Reading mutations in a minibinder for a folate pathway kinase

The target is 2-amino-4-hydroxy-6-hydroxymethyldihydropteridine pyrophosphokinase from Pseudomonadota.

Target sequence: MSTRSSESSANRAFSRVWIGLGGNIGDVRGSMRQAVADITALPDTRFEAASSLYRTKPWGDADQDDFLNACIRIATRLEPLQLLAELKRIEDHLKRRKTRRWGPRTIDLDIVVFEGVEGEWEGLTLPHPRAAERIFVIMPLCDLDPQLEIGGKPVSVQLQALIEKGGESEIELEEAGATWAGQDTSV

Starting binder sequence: QKYTDSEILLLNAKAYRKMKKTGDPEEFLKIAEKALKEVPKNSPTYKIMMKRYLKVYKEYEKRKKQ

Predicted structure:
């Protein structure tokens, strides 16, 4: 087997990437923990930090399972589209491992911010175009990096705006700290 | 475990919402005073929470004169 595939990644610098995780069906905590492990195992990729874990209610349906949401920060030499492909592969793998009994995905993995990268590609827009509208994205990002900018504004300012609109009623702190992620995080 | 600034802001906002429903400012003021001590004074979180605190505190002081 050739070992040359790793040589091309060795020439790129690490970039920080913020990845959103969410799900509401099945063993969501288990799926999120496994997703972090799978992401951490990617080539040229290191886990750096995880947010706290948040719970949100589905729109207009008090009987539906709540969503769990969080964010991680990684460092990677993978390019944005390479990382996206890996995240989609992880989503598909976790979906098959968990169950066949229902329609919604067991977990969603989204690239929210890729350090130094702005643009649109087929299937990917960076920063994520709707992140600033979503408290379940902004809140975990603020745990990690309150000064991180989306659309030229720090996420701390974005959170401020969402709370002024009453967004705090849509989200609960489910678990403080990064223990849900299953990684060694000394923050 | 310690809460982040954003988590403290969320908890403060929920206490404020509860106060608006119950009409009882004393619990909110107590929670807000603790929250303000846990967040750096130069942070955006501190500024938001301090603005709310002062607004509620001024209204509370007015009601005590009734």
């Amino acid at each position: 087997m050739s070992t040359r595939s790793s040589e091309s990644s060795a020439n790129r610098a690490f970039s920080r990437v913020w990845i959103g995780l969410g799900g509401n069906i099945g063993d969501v905590r288990g799926s999120m923990r496994q997703a972090v492990a799978d992401i951490t195992a990617l080539p040229d990729t290191r886990f750096e930090a995880a947010s706290s874990l948040y719970r949100t209610k589905p729109w207009g349906d008090a009987d539906q399972d709540d969503f769990l949401n969080a964010c991680i920060r990684i460092a990677t030499r993978l390019e944005p589209l390479q990382l996206l492909a890996e995240l989609k592969r992880i989503e598909d793998h976790l979906k098959r491992r968990k169950t066949r009994r229902w329609g919604p995905r067991t977990i969603d993995l989204d690239i929210v911010v890729f350090e130094g990268v702005e643009g649109e590609w087929e299937g990917l827009t960076l920063p994520h175009p709707r992140a600033a509208e979503r408290i379940f994205v902004i809140m975990p990002l603020c745990d990690l990096d309150p000064q991180l900018e989306i659309g030229g504004k720090p996420v701390s300012v974005q959170l401020q705006a969402l709370i002024e609109k009453g967004g705090e009623s849509e989200i609960e702190l489910e678990e403080a700290g990064a223990t849900w992620a299953g990684q060694d995080t000394s923050v | 475990q310690k809460y982040t600034d954003s988590e403290i802001l969320l908890l403060n906002a929920k206490a404020y919402r509860k106060m608006k429903k119950t009409g009882d400012p004393e619990e909110f003021l107590k929670i807000a005073e603790k929250a303000l001590k846990e967040v750096p004074k130069n942070s955006p979180t501190y500024k938001i929470m301090m603005k709310r605190y002062l607004k509620v505190y001024k209204e509370y002081e007015k009601r005590k004169k009734q």

Every structure and every change in binding described here is a computed prediction, not a measurement.

Does the binder lose affinity with tyrosine in place of Thr4, aspartate in place of Ser6 and arginine in place of Lys14? Yes, a loss is predicted. Thr4 and Ser6 both hydrogen-bond to the target's Asp143, while Lys14 bonds to the target's backbone at Glu168 and Ile171 and forms a salt bridge with its Glu172. The mutant has no reliable pose. Aspartate beside Asp143 may be repelled, though any of the three mutations could contribute. The parent sequence, meaning the best design so far, stays unchanged, as it does after every predicted loss.

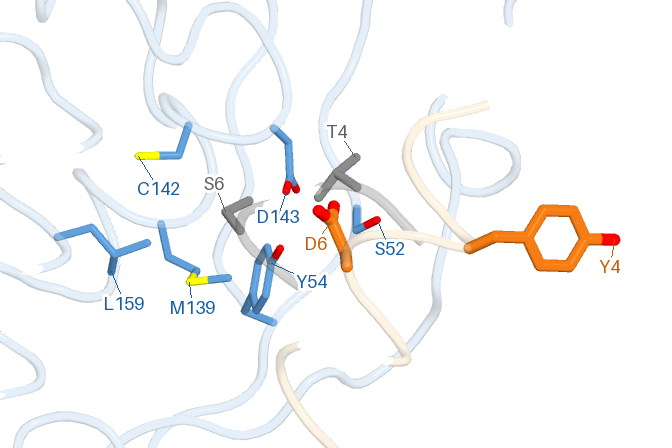
Aspartate at binder position 6 and tyrosine at 4, laid onto the parent's pose, with old side chains gray, new ones orange and target residues, including Cys142 and Asp143, blue. Only one of the repeated predictions is pictured each time, with dashes for its possible hydrogen bonds; the text follows the consensus of the predictions, so the two can differ.

Is valine in place of the binder's Leu9 good or bad for binding? Bad, according to the prediction. Leu9, in the first helix, rests against the target's Leu159 and Ile163, and with valine the binder finds no dependable placement. Valine is shorter, so this parent may need leucine's reach to that hydrophobic patch.

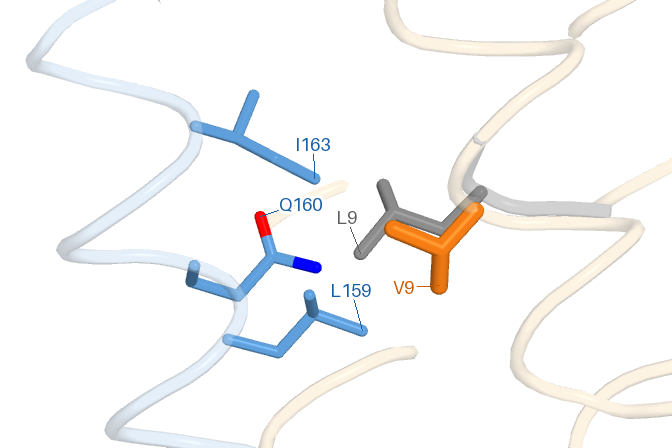
Valine in place of the binder's Leu9, with the target's Leu159, Gln160 and Ile163.

Would threonine in place of Glu7 and phenylalanine in place of Leu10 hurt how this binder sticks? Yes, they are predicted to hurt. Glu7 hydrogen-bonds to the target's Ser52 and touches its Leu173, but lies near the like charge of its Asp143. Leu10 nestles among the target's Met139, Glu168 and Ile171. A rigid ring may not fit there, but the mutant's pose is too uncertain to separate the two mutations.

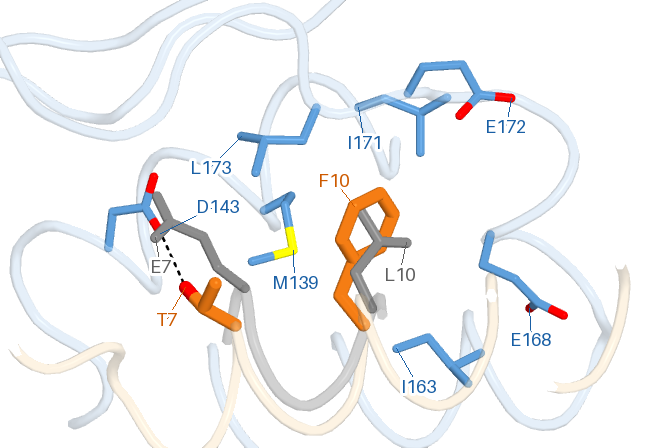
Phenylalanine at binder position 10 and threonine at 7, with the target's Met139, Asp143, Ile171 and Leu173.

Should we expect the binder to keep, gain or lose binding with proline in place of Tyr3, arginine in place of Ala13 and asparagine in place of Ile48? It is likely to lose binding. In the parent, Tyr3 covers the target's Leu173 and Ala176, Ala13 sits against its Ile163 and Glu168, and Ile48 meets its Gln160. No trustworthy pose emerges for the mutant. Losing the ring, crowding the alanine's site and making position 48 polar are all plausible costs.

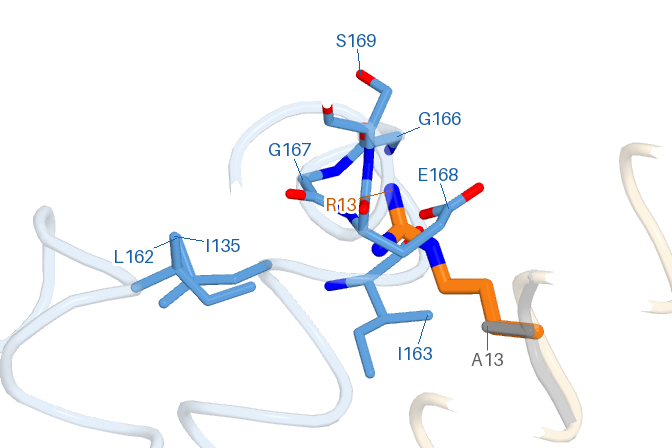
Arginine in place of the binder's Ala13, laid onto the parent's pose near the target's Ile163, Glu168 and Ser169.

Which binds more strongly, the parent or a mutant with proline in place of Ser6, valine in place of Leu9 and isoleucine in place of Lys14? The parent is predicted to, and the mutant's placement is unresolved. Valine has already cost this parent on its own. In addition, proline cannot make serine's hydrogen bond to the target's Asp143 and may distort the helix, while isoleucine has no charge to offer the target's Glu172.

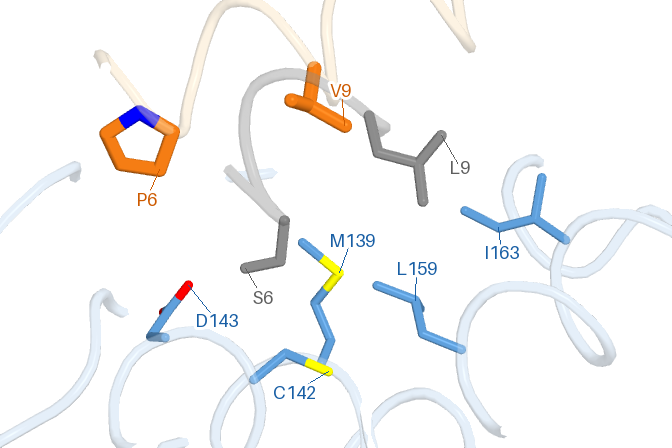
Proline at binder position 6 and valine at 9, laid onto the parent's pose near the target's Cys142, Asp143, Leu159 and Ile163.

Does the binder lose affinity with serine in place of Glu7? No, it is predicted to gain affinity. Serine gives up the hydrogen bond to the target's Ser52 but still touches its Leu173, and the binder's Leu10 now reaches the target's Tyr54. Removing a negative charge from beside the target's Asp143 seems worth more than the lost bond. This mutant becomes the parent sequence.

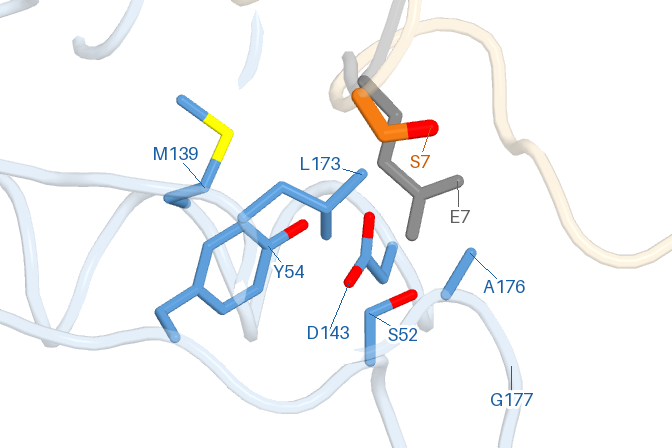
Serine in place of the binder's Glu7, with the target's Ser52, Tyr54, Asp143 and Leu173.

Are arginine in place of Leu11, leucine in place of Ala13 and valine in place of Ile48 good or bad for binding? Very bad, by prediction, with no convincing pose. In the parent, Leu11 only grazes the target's Leu173, Ala13 lies against its Glu168 and Ile48 against its Gln160. Both larger residues tried at binder position 13 accompany losses, which suggests limited room, although both mutants also change Ile48.

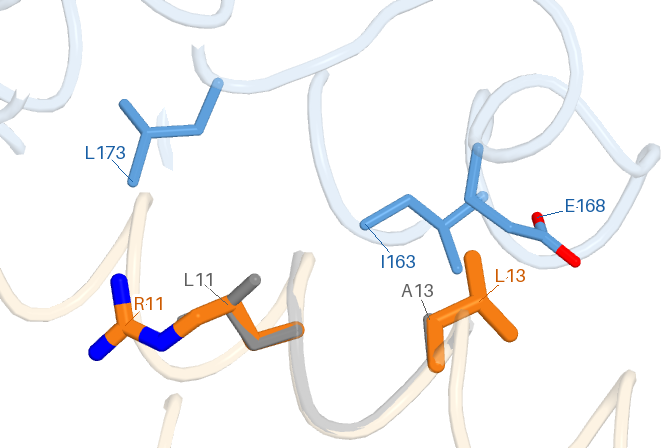
Leucine at binder position 13 and arginine at 11, laid onto the parent's pose near the target's Ile163, Glu168 and Leu173.

Would asparagine in place of Ser6 and tyrosine in place of Lys14 hurt this binder's hold? Yes, they are predicted to hurt badly, leaving its position uncertain. Ser6 sits against the target's Cys142 and hydrogen-bonds to its Asp143, backbone included, in a space that may be too tight for asparagine. Tyrosine, meanwhile, cannot reproduce lysine's salt bridge to the target's Glu172.

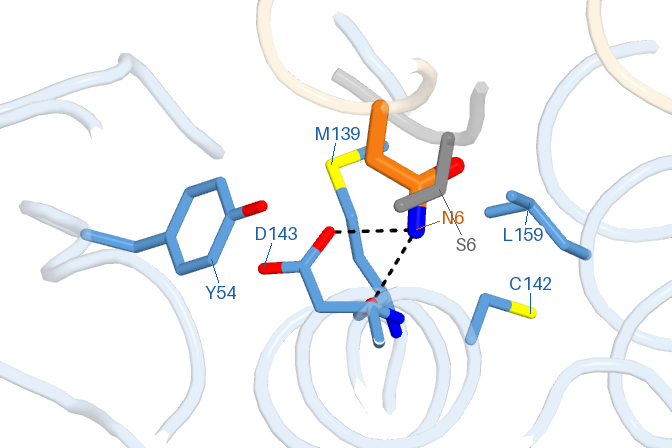
Asparagine in place of the binder's Ser6, with the target's Met139, Cys142 and Asp143.

Is the binder expected to keep, gain or lose binding with alanine in place of Ser6, leucine in place of Thr45 and isoleucine in place of Met49? It is likely to gain a great deal. Ala6 gives up serine's hydrogen bonds yet fits against the target's Cys142 and Asp143, so smallness may matter more here than a hydroxyl. In the third helix, Leu45 reaches the target's Ser156 where threonine had no lasting contact, and the binder's Pro44 settles onto the target's Pro146 and Ser156. Position 49 makes no steady contact either way. The credit cannot be divided, and all three mutations enter the parent sequence.

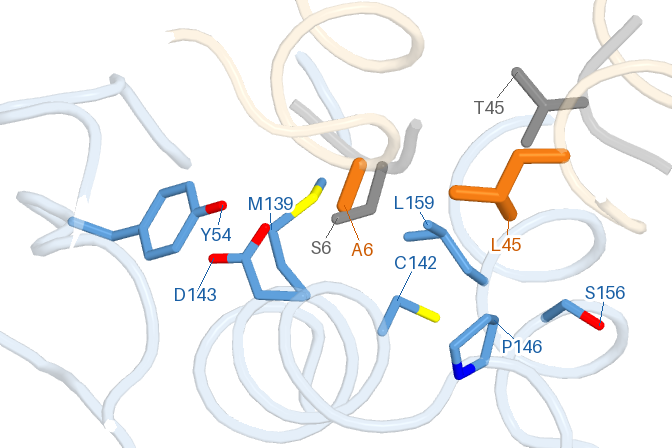
Alanine at binder position 6 and leucine at 45, with the target's Cys142, Asp143, Pro146 and Ser156.

Which ranks higher, the parent or a mutant with glutamate in place of Lys2, glutamine in place of Leu9 and isoleucine in place of Leu10? The parent is predicted to bind far more strongly, and the mutant has no settled pose. Lys2 hardly meets the target, but Leu9 covers the target's Leu159 and Ile163, and Leu10 touches its Tyr54, Met139, Glu168, Ile171 and Glu172. A polar amide on that hydrophobic patch, or different branching in that close fit, could explain the loss.

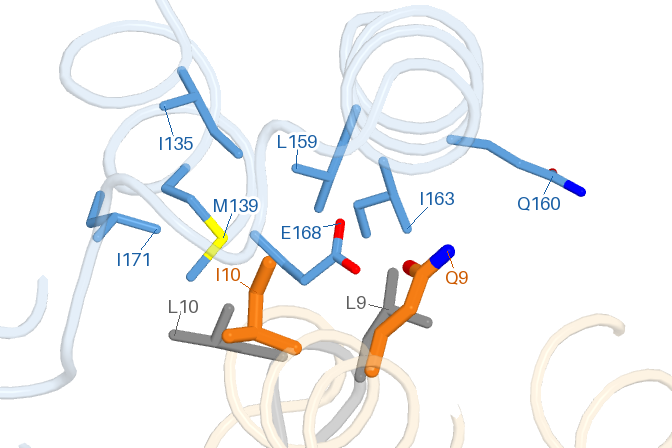
Isoleucine at binder position 10 and glutamine at 9, with the target's Met139, Leu159, Ile163 and Ile171.

Does the binder lose affinity with serine in place of Ala6, glutamate in place of Ser7 and lysine in place of Arg52? Yes, the predicted loss is large, and no pose is reliable. The first two mutations restore the starting residues, probably returning a negative charge to the neighborhood of the target's Asp143. That agrees with the earlier gain on removing it. The binder's Arg52 only brushes the target's Ile163, and its share is unknown.

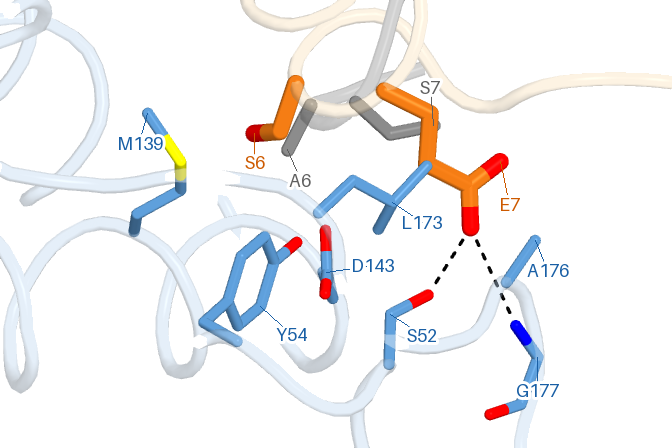
Serine at binder position 6 and glutamate at 7, with the target's Ser52, Tyr54, Asp143 and Leu173.

Are alanine in place of Ser7 and leucine in place of Met50 good or bad for binding? Good, the prediction says. Ala7 keeps the contact with the target's Leu173, and the binder's Leu45 adds one with the target's Pro146. Neither residue at position 50 steadily touches the target. Alanine suits both a helix and a nonpolar neighbor, though Leu50 could be helping through the binder's fold. Both mutations join the parent sequence.

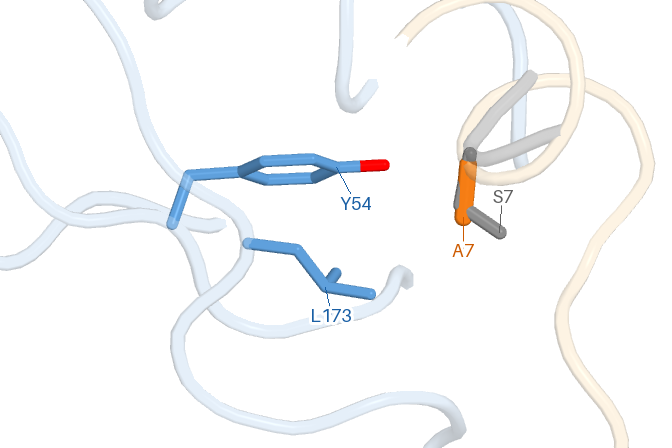
Alanine in place of the binder's Ser7, with the target's Tyr54 and Leu173.

Would isoleucine in place of Tyr3, leucine in place of Ala7 and serine in place of Ile48 hurt how the binder sticks? Yes, they are expected to hurt. Ile3 loses tyrosine's contacts with the target's Leu173 and Ala176, while Leu7 still meets Leu173 and Ser48 still meets the target's Gln160. The binder's Pro44 and Leu45 leave the target's Pro146 and pick up Gln160, and its Ala6 loses the target's Asp143. The missing ring or the added bulk may shift the binder's seating.

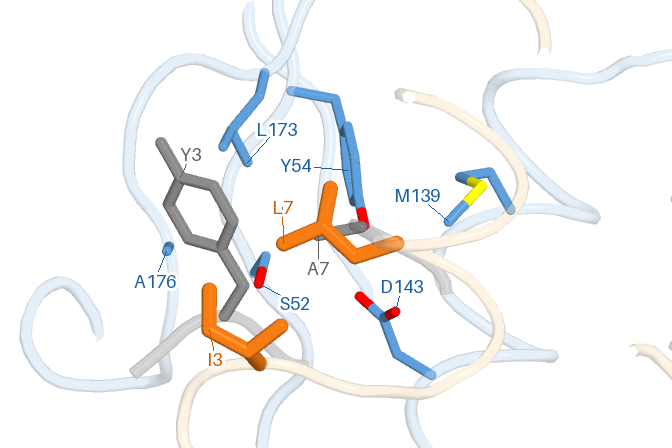
Leucine at binder position 7 and isoleucine at 3, with the target's Tyr54, Leu173 and Ala176.

Should binding be kept, gained or lost with isoleucine in place of both the binder's Thr4 and its Leu9? A large loss is likely. Ile4 has no hydroxyl for the target's Asp143 and lies against its Pro146 instead, while Ile9 scarcely reaches its Leu159 and Ile163. The binder's Ala13 and Arg17 lose the target's Ile163 and Ser169, respectively, and new contacts at the binder's Ala6 and Pro44 apparently do not compensate. Threonine's hydrogen bond may help hold the first helix in position.

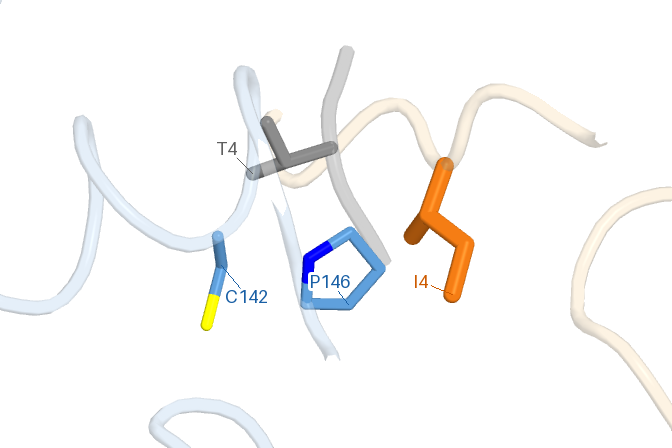
Isoleucine in place of the binder's Thr4, with the parent laid onto the mutant's pose near the target's Cys142 and Pro146.

Which binds more strongly, the parent or a mutant with tyrosine in place of the binder's Pro25? The parent appears stronger in the prediction. This position, in the second helix, has no steady target contact with either residue. The binder's Leu45 loses the target's Pro146, but the contacts do not explain how a distant mutation causes that.

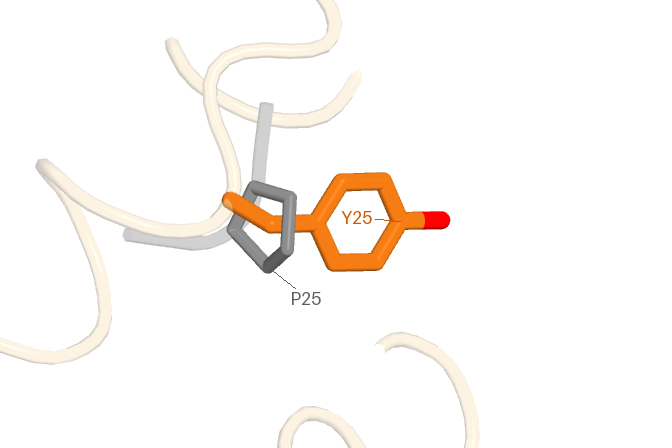
Tyrosine in place of the binder's Pro25, with no target residue close enough to draw.

Does the binder lose affinity with leucine in place of Gln1, serine in place of Thr4 and glutamate in place of Leu45? Yes, affinity is predicted to fall. Position 1 still just brushes the target's Ala176, and Ser4 keeps the hydrogen bond to its Asp143. Glu45, however, loses the target's Pro146 and only grazes its Ser156, suggesting that a charge is a poor substitute for leucine here. The binder's Pro44 also leaves Pro146, Ala7 leaves the target's Leu173, and Ala6 trades the target's Asp143 for its Met139.

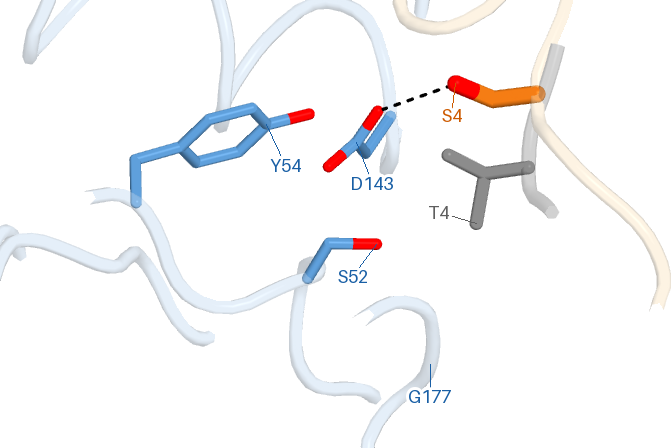
Serine in place of the binder's Thr4, with the target's Ser52, Tyr54 and Asp143.

Are methionine in place of Gln1, serine in place of Thr4 and methionine in place of Lys51 good or bad for binding? Bad, as predicted. The methionines lose the faint contacts of Gln1 and Lys51 with the target's Ala176 and Gln160, and the binder's Leu45 slips off the target's Pro146. Ser4 again bonds to the target's Asp143. Both serine mutants fare worse, so threonine's methyl group may matter, but serine is never tested alone.

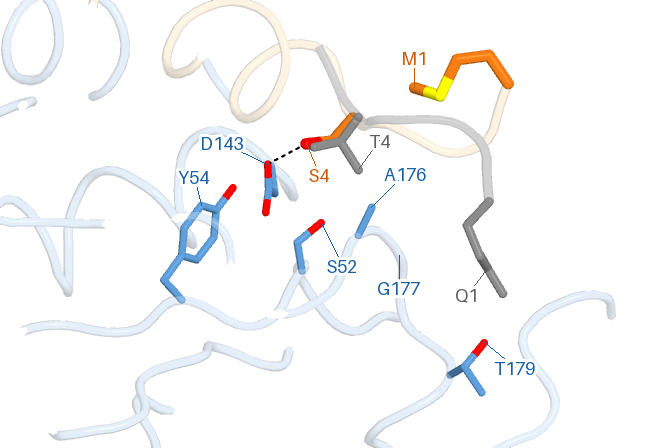
Serine at binder position 4 and methionine at 1, with the target's Asp143, Ala176 and Gly177.

Would valine in place of Leu9, alanine in place of Lys30 and asparagine in place of Ser43 hurt the binder's hold? No, together they are predicted to help. Val9 only skims the target's Leu159 and Ile163, Ala30 makes no steady contact, and Asn43 just reaches the target's Pro146. Elsewhere, the binder's Ile48 gains the target's Leu159, Leu45 gains its Cys142, and Gln1 settles onto its Ala176. Valine alone hurt the starting design, so perhaps the remodeled third helix now covers what it gives up. No single mutation can claim the gain, and all three are kept.

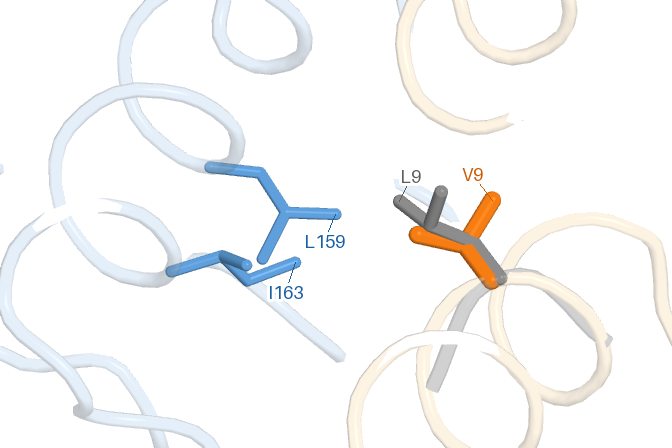
Valine in place of the binder's Leu9, with the target's Leu159 and Ile163.

This mutant is the best design overall, predicted to bind far better than the starting one and with a confidently modeled interface. It carries Ala6, Ala7, Val9, Ala30, Asn43, Leu45, Ile49 and Leu50.

Final binder sequence: QKYTDAAIVLLNAKAYRKMKKTGDPEEFLAIAEKALKEVPKNNPLYKIILKRYLKVYKEYEKRKKQ

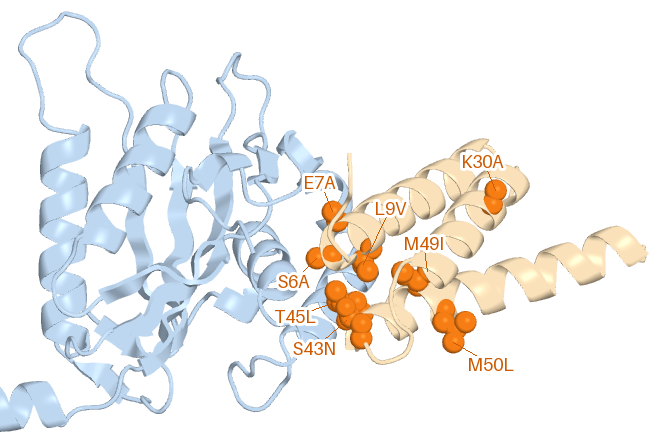
The whole final complex, with the target pale blue, the binder pale orange and side chains that differ from the start as orange spheres.

What, then, does this target want from a binder? Near the binder's N-terminus, the predictions favor Tyr3 over the target's Leu173 and Ala176, Thr4 hydrogen-bonded to its Asp143, and small, uncharged residues at binder positions 6 and 7. Further along, they favor Leu10 against the target's Tyr54, Met139 and Ile171, a small Ala13, and Lys14 bonded to the target's backbone and Glu172. Binder position 9 appears to need a nonpolar side chain whose best size depends on the rest of the design.

In the third helix, they favor nonpolar Pro44, Leu45 and Ile48 across the target's Cys142, Pro146, Ser156, Leu159 and Gln160. In the final model, the binder's Lys51 adds a salt bridge to the target's Glu164, and its Arg52 bonds to the backbone of the target's Ile163.

The predictions disfavor negative charge near the target's Asp143, extra bulk at binder positions 6, 7, 10 and 13, polar residues at 9, 45 and 48, and replacing Lys14. Most of these warnings come from mutations made in combination, so the predicted benefit of removing the binder's Glu7, tested alone, is the firmest guide.